# Changing a nanobody against an Actinomycetes phage tail protein

A loop lysine marks this site on an Actinomycetes phage tail protein: the starting nanobody hydrogen-bonds to its backbone and packs against it. Nearby lie a face of β-strands and an acidic loop.

Target sequence: MAIKHRKNKVITFALDTTNEFACQISQWELSNNTDDPEKIYSYCPDGEDFEEVDPAWSLTLTFYSDWTEDGISDYLMLHDGENVTFQLDNHPDIVGEHVRWAGTLRLKAPSIGGEVRETETQEAEFQIIGKPVYSRPVPSEG

Starting nanobody: EVQLVESGGGLVQAGGSLRLSCVASGIILSKLQSAWYRQPPGNERDWVATIVNERIYYADSVKGRFTVSRDNAKNTLYLQMNSLEPEDTATYYCWDASYGIWGQGTLVTVSS

Predicted complex (target, then binder):
């Protein structure tokens, strides 16, 4: 069997439902930073388990700056600290490979600045409430 | 078709309580991430609470006053709102992460 592989070329990405920014995004990373659980013990004969650990997920974006009104840079500066919905659709153009991550994240103003004569880019990392929901977007057919 | 329908809004005095319902059809809420958001008049939509499986997360402004629960048999998400304040006045929306859909909203007005 051949190795299945894709270049990560087509996404859609929306914040607060209607603010779509995929065309500005050059990189994204959805990271699971949840700590590994430690073992816990009790005085019962089978008293061994793992501690519960709070989920810690983040979404990091690298994007080309857009400081026009409602551009991604302007939007993130104006809404710093707000909790909004996010939805990232990966491979929405490929039958059987369209997957989605969605949830609520806390917006954070992007890094600001850059070097002369380089393409202006910014990076922002958003903390996710709980964990992202992974799904395959299909019509509800039971 | 997939739908979320909120109900239970109305006029209440400060310090009062309301219970909002979000009934889902065409999807099963029990294993999905669902959330409550609210939009105060003339303002942007604010996050209120999220339920992920068995964990529930609340905005700081509602912690201790609002409680989320789910009735899987009725496919319904609830928001119990206690100790209401005039700043809680808003249209309340239910949202489902898996389908990316919103309900139509239910208006809550808290008078001083």
């Amino acid at each position: 069997m051949a190795i299945k592989h894709r270049k990560n070329k087509v996404i859609t990405f929306a914040l607060d439902t209607t603010n779509e920014f995929a065309c500005q995004i050059s990189q994204w990373e959805l990271s699971n930073n949840t700590d590994d659980p430690e073992k816990i013990y009790s005085y019962c004969p089978d008293g061994e388990d793992f501690e519960e650990v709070d989920p810690a997920w983040s979404l990091t974006l690298t994007f080309y700056s857009d400081w026009t009104e409602d551009g991604i840079s302007d939007y993130l500066m104006l809404h710093d600290g707000e909790n909004v919905t996010f939805q990232l659709d990966n491979h929405p153009d490929i039958v059987g490979e369209h997957v989605r991550w969605a949830g609520t994240l806390r917006l954070k103003a992007p890094s600001i600045g850059g070097e002369v004569r380089e393409t202006e880019t910014q990076e922002a990392e958003f903390q996710i409430i709980g964990k992202p929901v992974y799904s395959r977007p299909v019509p509800s057919e039971g | 078709e997939v739908q979320l329908v909120e109900s239970g809004g109305g006029l209440v005095q400060a310090g009062g309580s309301l219970r909002l319902s979000c009934v889902a059809s065409g999807i099963i809420l029990s294993k999905l991430q669902s959330a409550w958001y609210r939009q105060p008049p003339g303002n942007e939509r604010d996050w209120v609470a999220t339920i992920v499986n068995e964990r529930i997360y609340y905005a700081d402004s509602v912690k201790g006053r609002f409680t989320v629960s789910r009735d899987n048999a009725k496919n319904t998400l609830y928001l119990q709102m206690n100790s209401l304040e005039p700043e809680d006045t808003a249209t309340y929306y239910c949202w489902d992460a898996s389908y990316g859909i919103w309900g139509q909203g239910t208006l809550v007005t808290v008078s001083s």

Numbering is sequential along each chain, not by an antibody scheme. All structures and effects come from computational prediction, with nothing measured in the laboratory. Each round alters the current lead, initially the starting nanobody, and every change is to the binder.

## Round 1: G26A, T50D, Y99E

G26 in CDR1 has no steady contact, T50 in CDR2 grazes target T104 and I129, and Y99 in CDR3 grazes target R100 and V138. The changes are predicted to impair binding greatly, leaving no reliable pose. Such faint contacts explain little, though a charge beside the target's hydrophobic I129 may be costly.

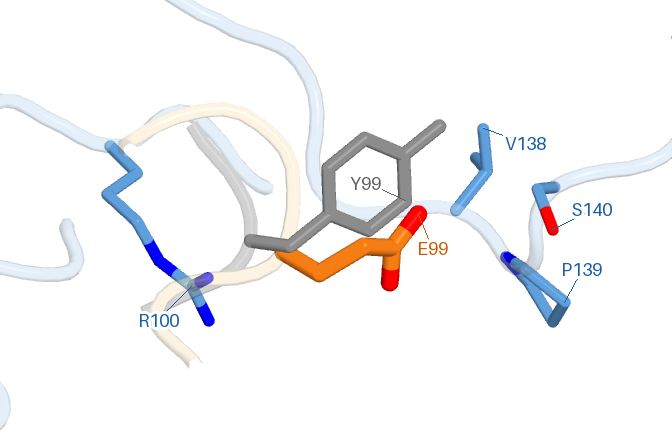
Y99E overlaid on the lead's pose near target R100 and V138, with the old side chain gray, the new one orange and target residues blue. Here and below, any dashes link polar atoms that lie close in one sampled model; only those that persist from model to model count as bonds in the text.

## Round 2: Y57G, G100F

Y57 in CDR2 rests on target I129 and G130, while G100 in CDR3 brushes target Q87 and R100. A large predicted loss follows, and the model cannot place the binder confidently. Glycine may remove useful packing, or phenylalanine may crowd the strands.

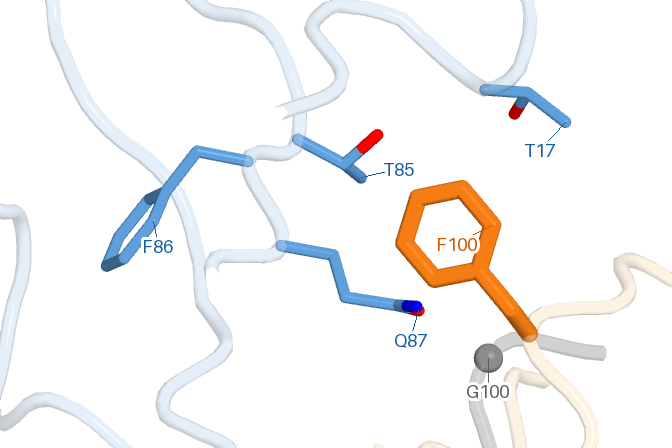
G100F near target T17, T85 and Q87.

## Round 3: R55N, W95Q, A97L

R55 in CDR2 forms a salt bridge with target D54, hydrogen-bonds to its V53 backbone and lies against its P55. In CDR3, W95 covers target T85 and G103, and A97 meets target A102 and V133. The modelled interface deteriorates sharply, with no dependable pose. Losing either the charge pair or the broad indole ring could be responsible.

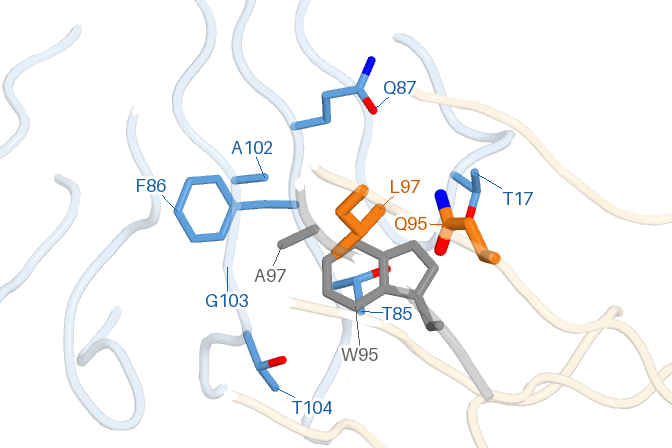
A97L and W95Q near target T85, A102 and G103.

## Round 4: Y57I, A97F

Y57 lies on target I129 and G130, and A97 on target A102 and V133. This pair is expected to hurt badly, and no convincing complex forms. Both replacements are hydrophobic, so shape may matter more here than hydrophobicity alone.

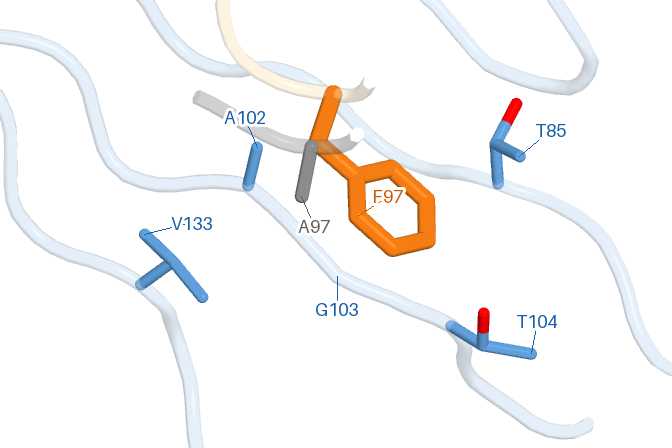
A97F near target A102, G103 and V133.

## Round 5: Q33R, R55I, S98N

Q33 in CDR1 hydrogen-bonds to the target's K131 backbone and touches its V133. R55 pairs with target D54, and the backbone of S98 in CDR3 bonds to target R100. The predicted loss is large and the pose uncertain. Isoleucine cannot keep the salt bridge, and arginine may be repelled by target K131.

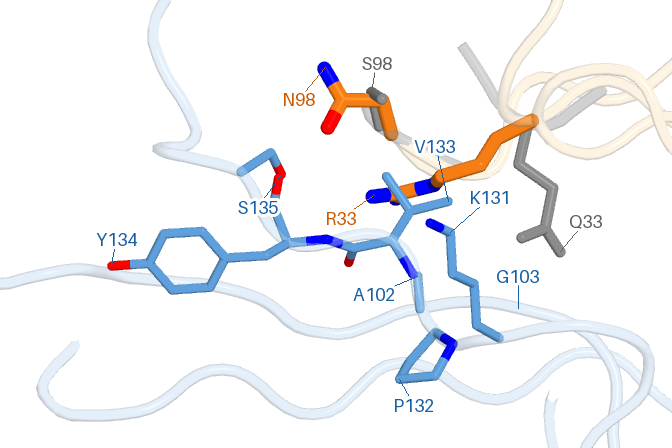
Q33R and S98N overlaid on the lead's pose near target K131 and V133.

## Round 6: L32E, I56T, S98Y

L32 in CDR1 and I56 in CDR2 lack steady contacts, whereas S98 has its backbone bond to target R100. Together the changes are predicted to improve binding, and this variant becomes the current lead.

E32 now packs on target V133, and Y98 on V133 and S135. T56 stays clear of the target, and A97 loses touch with target A102. Fuller coverage of the exposed valine plausibly explains the gain, though no change is isolated.

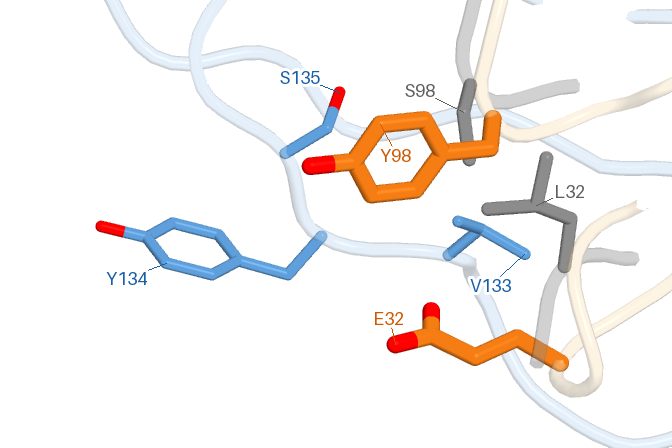
S98Y and L32E beside target V133, Y134 and S135.

## Round 7: A97V, Y98M

A97 and Y98 both touch target V133, and Y98 also reaches target S135. The modelled interface deteriorates, so the lead stands. V97 adds contact with target A102, but M98 keeps only S135. A flexible methionine may cover this strand less well than a ring.

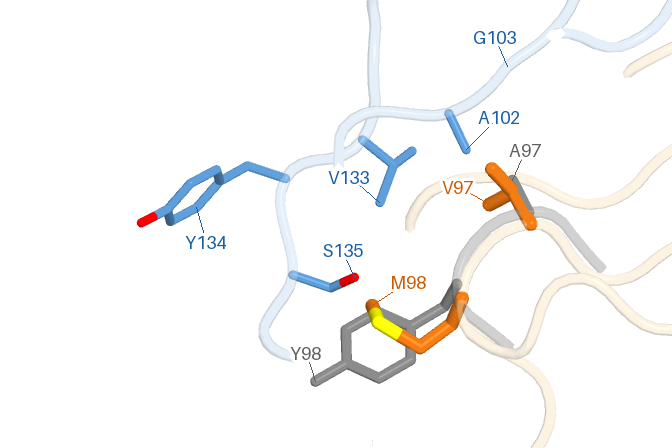
Y98M and A97V near target A102, V133 and S135.

## Round 8: R55N, A97W

R55 lies against target D54 and P55, pairing with the aspartate, while A97 touches target V133. The changes are expected to hurt severely, and the binder finds no trustworthy position. The missing charge, the added bulk or both may be the cause.

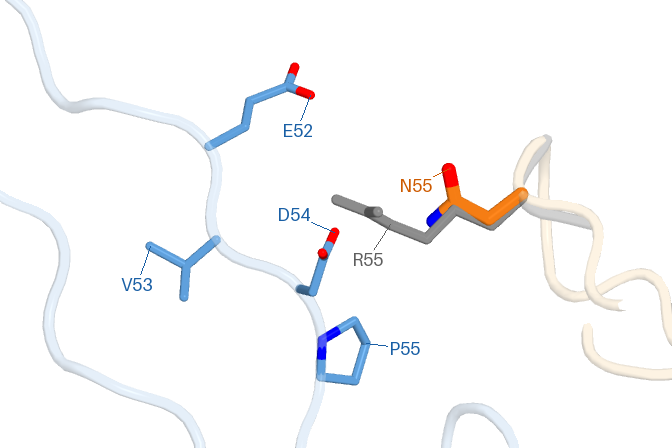
R55N overlaid on the lead's pose near target V53, D54 and P55.

## Round 9: Y57R, W95Y, Y99S

Y57 covers target I129 and G130, W95 covers target T85 and G103, and Y99 skims target R100. Binding is predicted to be much impaired, with no settled pose. Arginine may suit the nonpolar patch poorly, and tyrosine may not fill tryptophan's space.

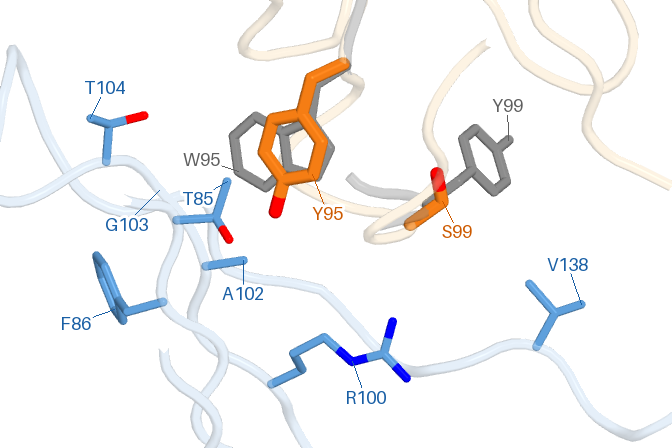
W95Y and Y99S overlaid on the lead's pose near target T85, R100 and G103.

## Round 10: S34N, N53D

Neither S34 in CDR1 nor N53 in CDR2 has a steady partner on the target. The result is a predicted gain, and both changes enter the current lead.

D53 forms a salt bridge with target K131, while N34 makes no lasting contact. Aspartate adds a complementary charge at nearly the size of asparagine, making it the likelier contributor.

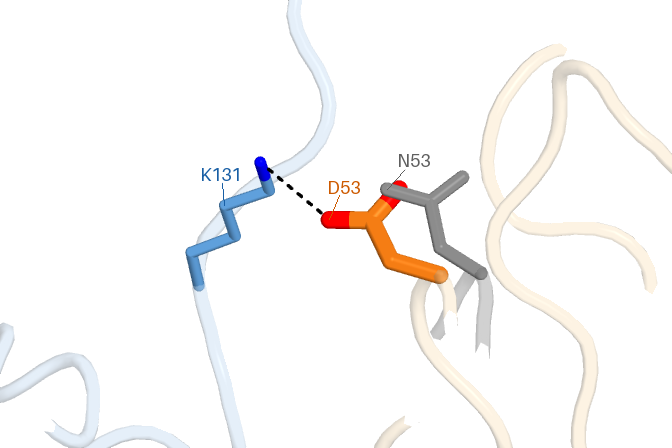
N53D beside target K131.

## Round 11: Y57M, W95N

Y57 sits on target I129 and G130, and W95 now spans target T85, A102 and G103. A large loss is predicted, without a credible pose. Glycine and alanine leave a shallow surface that probably suits flat rings better than these replacements.

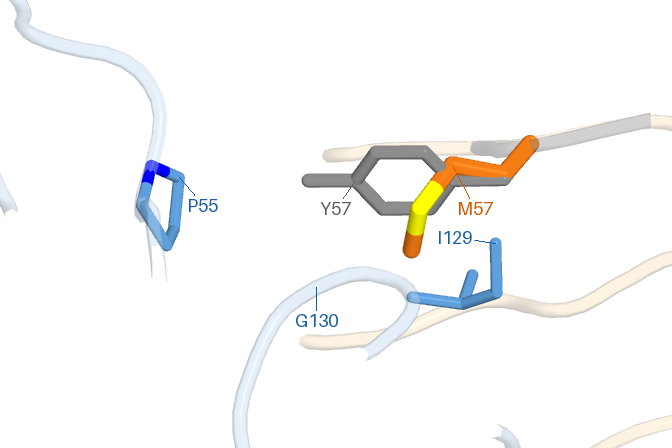
Y57M overlaid on the lead's pose near target P55, I129 and G130.

## Round 12: I28T, K31I, G100T

I28 and K31 in CDR1 make no steady contacts, and G100 only brushes target Q87. The modelled interface improves, and all three changes are carried forward.

T100 packs on target Q87 and hydrogen-bonds to target R100, while T28 and I31 remain without partners. Threonine's compact combination of methyl and hydroxyl may suit this polar patch, though indirect help from CDR1 is possible.

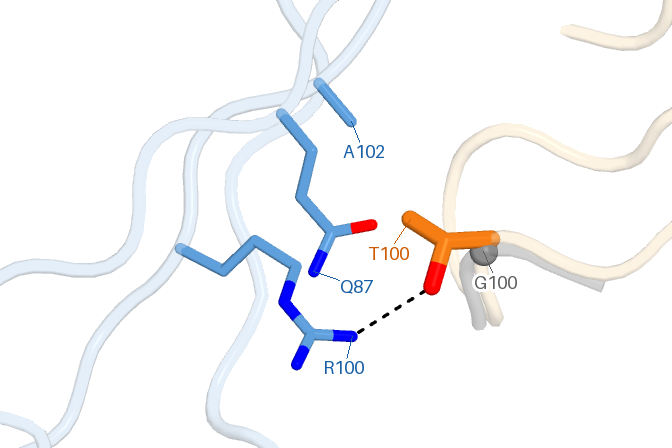
G100T near target Q87, R100 and A102.

## Round 13: E54G, T100N

The binder's E54 in CDR2 has no steady contact, and T100 engages target Q87 and R100. The pair is expected to hurt and is not kept.

N100 touches and hydrogen-bonds to target Q87 but gives up R100, and G54 gains nothing. W95 also loses target A102, and Y98 loses the backbone bond it has by now formed with target S135. This suggests a small shift of CDR3.

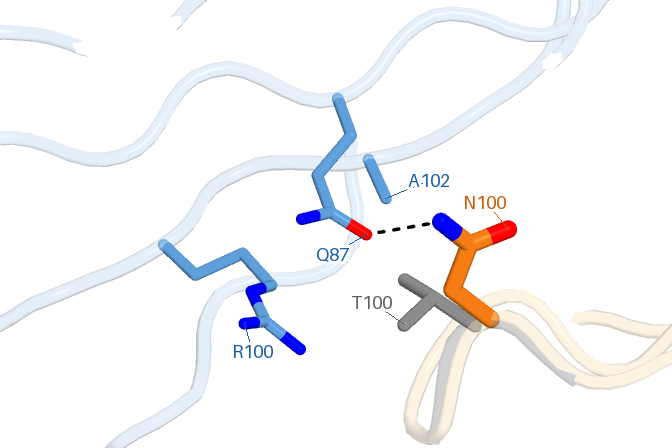
T100N near target Q87, R100 and A102.

## Round 14: R55G, T100N

R55 engages target V53, D54 and P55, while T100 meets target Q87 and R100. Here the predicted loss is large.

G55 has no steady contact, and CDR3 shows the same contact changes as in round 13. Since that round shares T100N and loses less, removal of the arginine probably accounts for the difference.

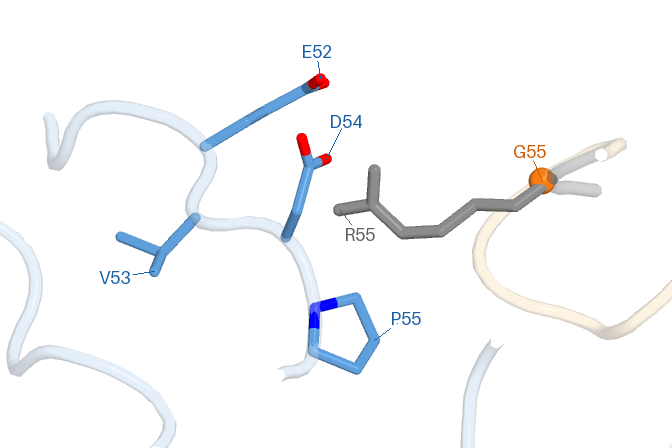
R55G near target V53, D54 and P55.

## Round 15: E32Q, A97W, Y98L

E32, A97 and Y98 all lie against target V133, with Y98 also bonded to target S135. The modelled interface deteriorates greatly.

W97 packs on target A102, G103 and V133 and bonds to the G103 backbone, and T100 gains a bond to target Q87. However, Q32 only grazes V133, and L98 leaves it and S135 for a backbone bond to target R100. The tryptophan may win its contacts by displacing its neighbours.

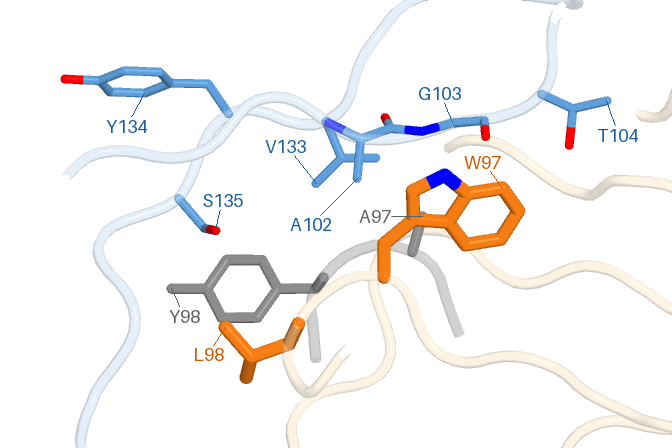
A97W and Y98L near target G103, V133 and S135.

## Round 16: D53G, Y57I, T100D

D53 pairs with target K131, Y57 covers target I129 and G130, and T100 engages target Q87 and R100. These changes are predicted to impair binding heavily, and no clear pose emerges. Each alters an established contact, so the cost cannot be apportioned.

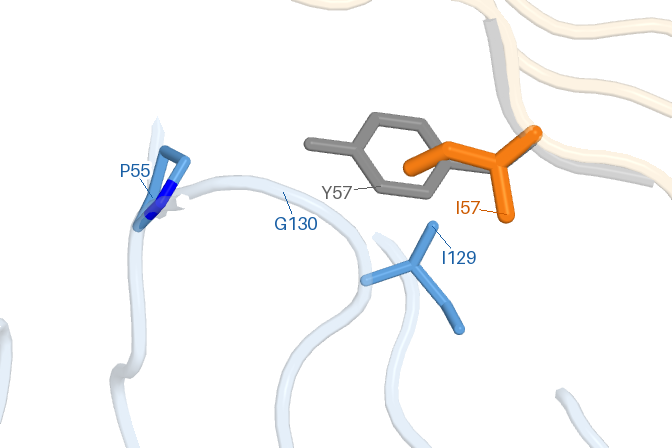
Y57I overlaid on the lead's pose near target P55, I129 and G130.

## Round 17: R55K, Y98D

R55 holds the target loop from V53 to P55, and Y98 lies across target V133 and S135. The outcome is a predicted loss.

K55 keeps the salt bridge to target D54 and the contact with P55, but not the V53 backbone bond. D98 hardly reaches its partners, while T100 adds a bond to target Q87. Retaining the charge may explain why this loss is milder than the others involving position 55.

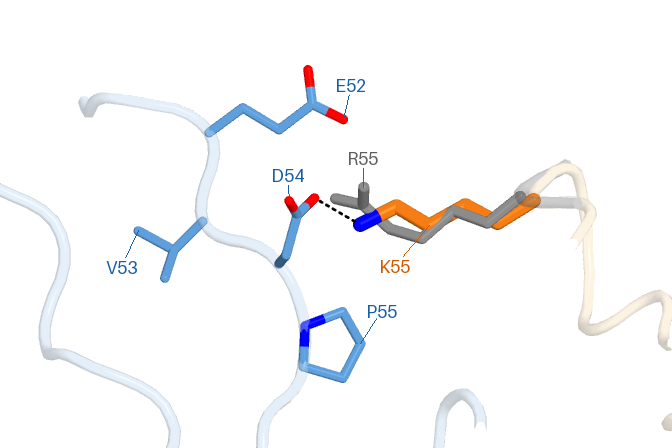
R55K near target V53, D54 and P55.

## Round 18: R55W, T100E

R55 forms its salt bridge with target D54, and T100 its hydrogen bond with target R100. The changes are expected to hurt greatly.

W55 packs along target V53 to P55, and E100 on target Q87 and A102, but neither keeps the polar bonds. Binder E54 comes near the like-charged target E52. Y37 loses target V84, W95 loses target A102, and Y98 loses its bond to target S135. Packing apparently cannot replace the polar pairing.

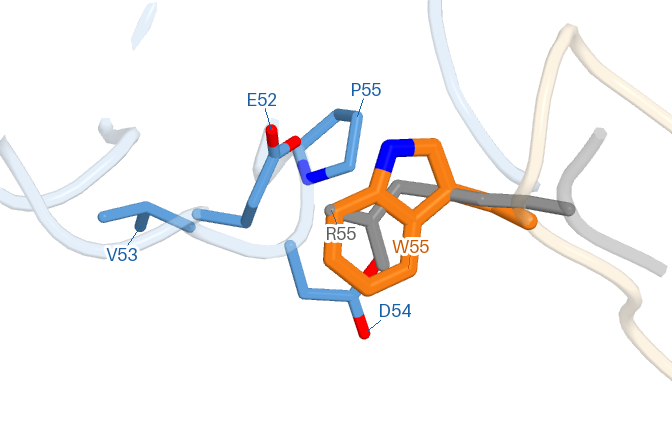
R55W near target E52, V53, D54 and P55.

## The final design and what the predictions favor

The best design is the lead from round 12, carrying I28T, K31I, L32E, S34N, N53D, I56T, S98Y and G100T. It is predicted to bind far better than the start, and its modelled interface is moderately confident.

Final nanobody: EVQLVESGGGLVQAGGSLRLSCVASGITLSIEQNAWYRQPPGNERDWVATIVDERTYYADSVKGRFTVSRDNAKNTLYLQMNSLEPEDTATYYCWDAYYTIWGQGTLVTVSS

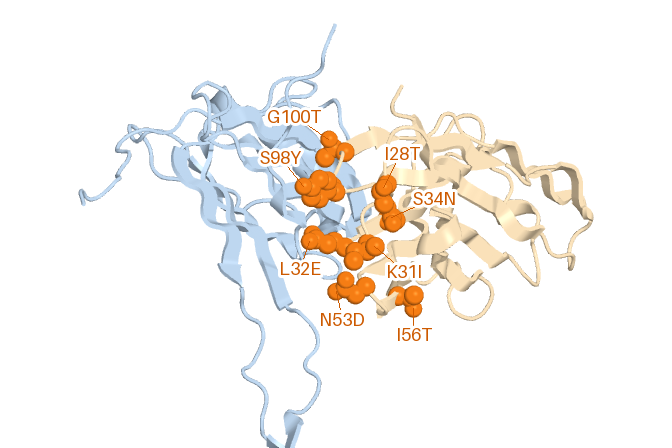
The final complex, with the target pale blue, the binder pale orange and side chains that differ from the start as orange spheres.

The predictions favor complementary charges in CDR2: arginine at 55 for target D54 and aspartate at 53 for target K131. They favor aromatic rings at Y57 over target I129 and G130, W95 over target T85 to G103, and Y98 over target V133 and S135. Binder E32, Q33 and a small A97 complete the cover of that valine, and a compact, polar T100 suits target Q87 and R100. Framework residues Y37, W47 and W102 also carry the interface but are never varied.

The predictions argue against removing the charge at 55, replacing those rings, enlarging 97, or putting bulky or acidic residues at 100. Because every round combines changes, these preferences are inferred from recurring patterns.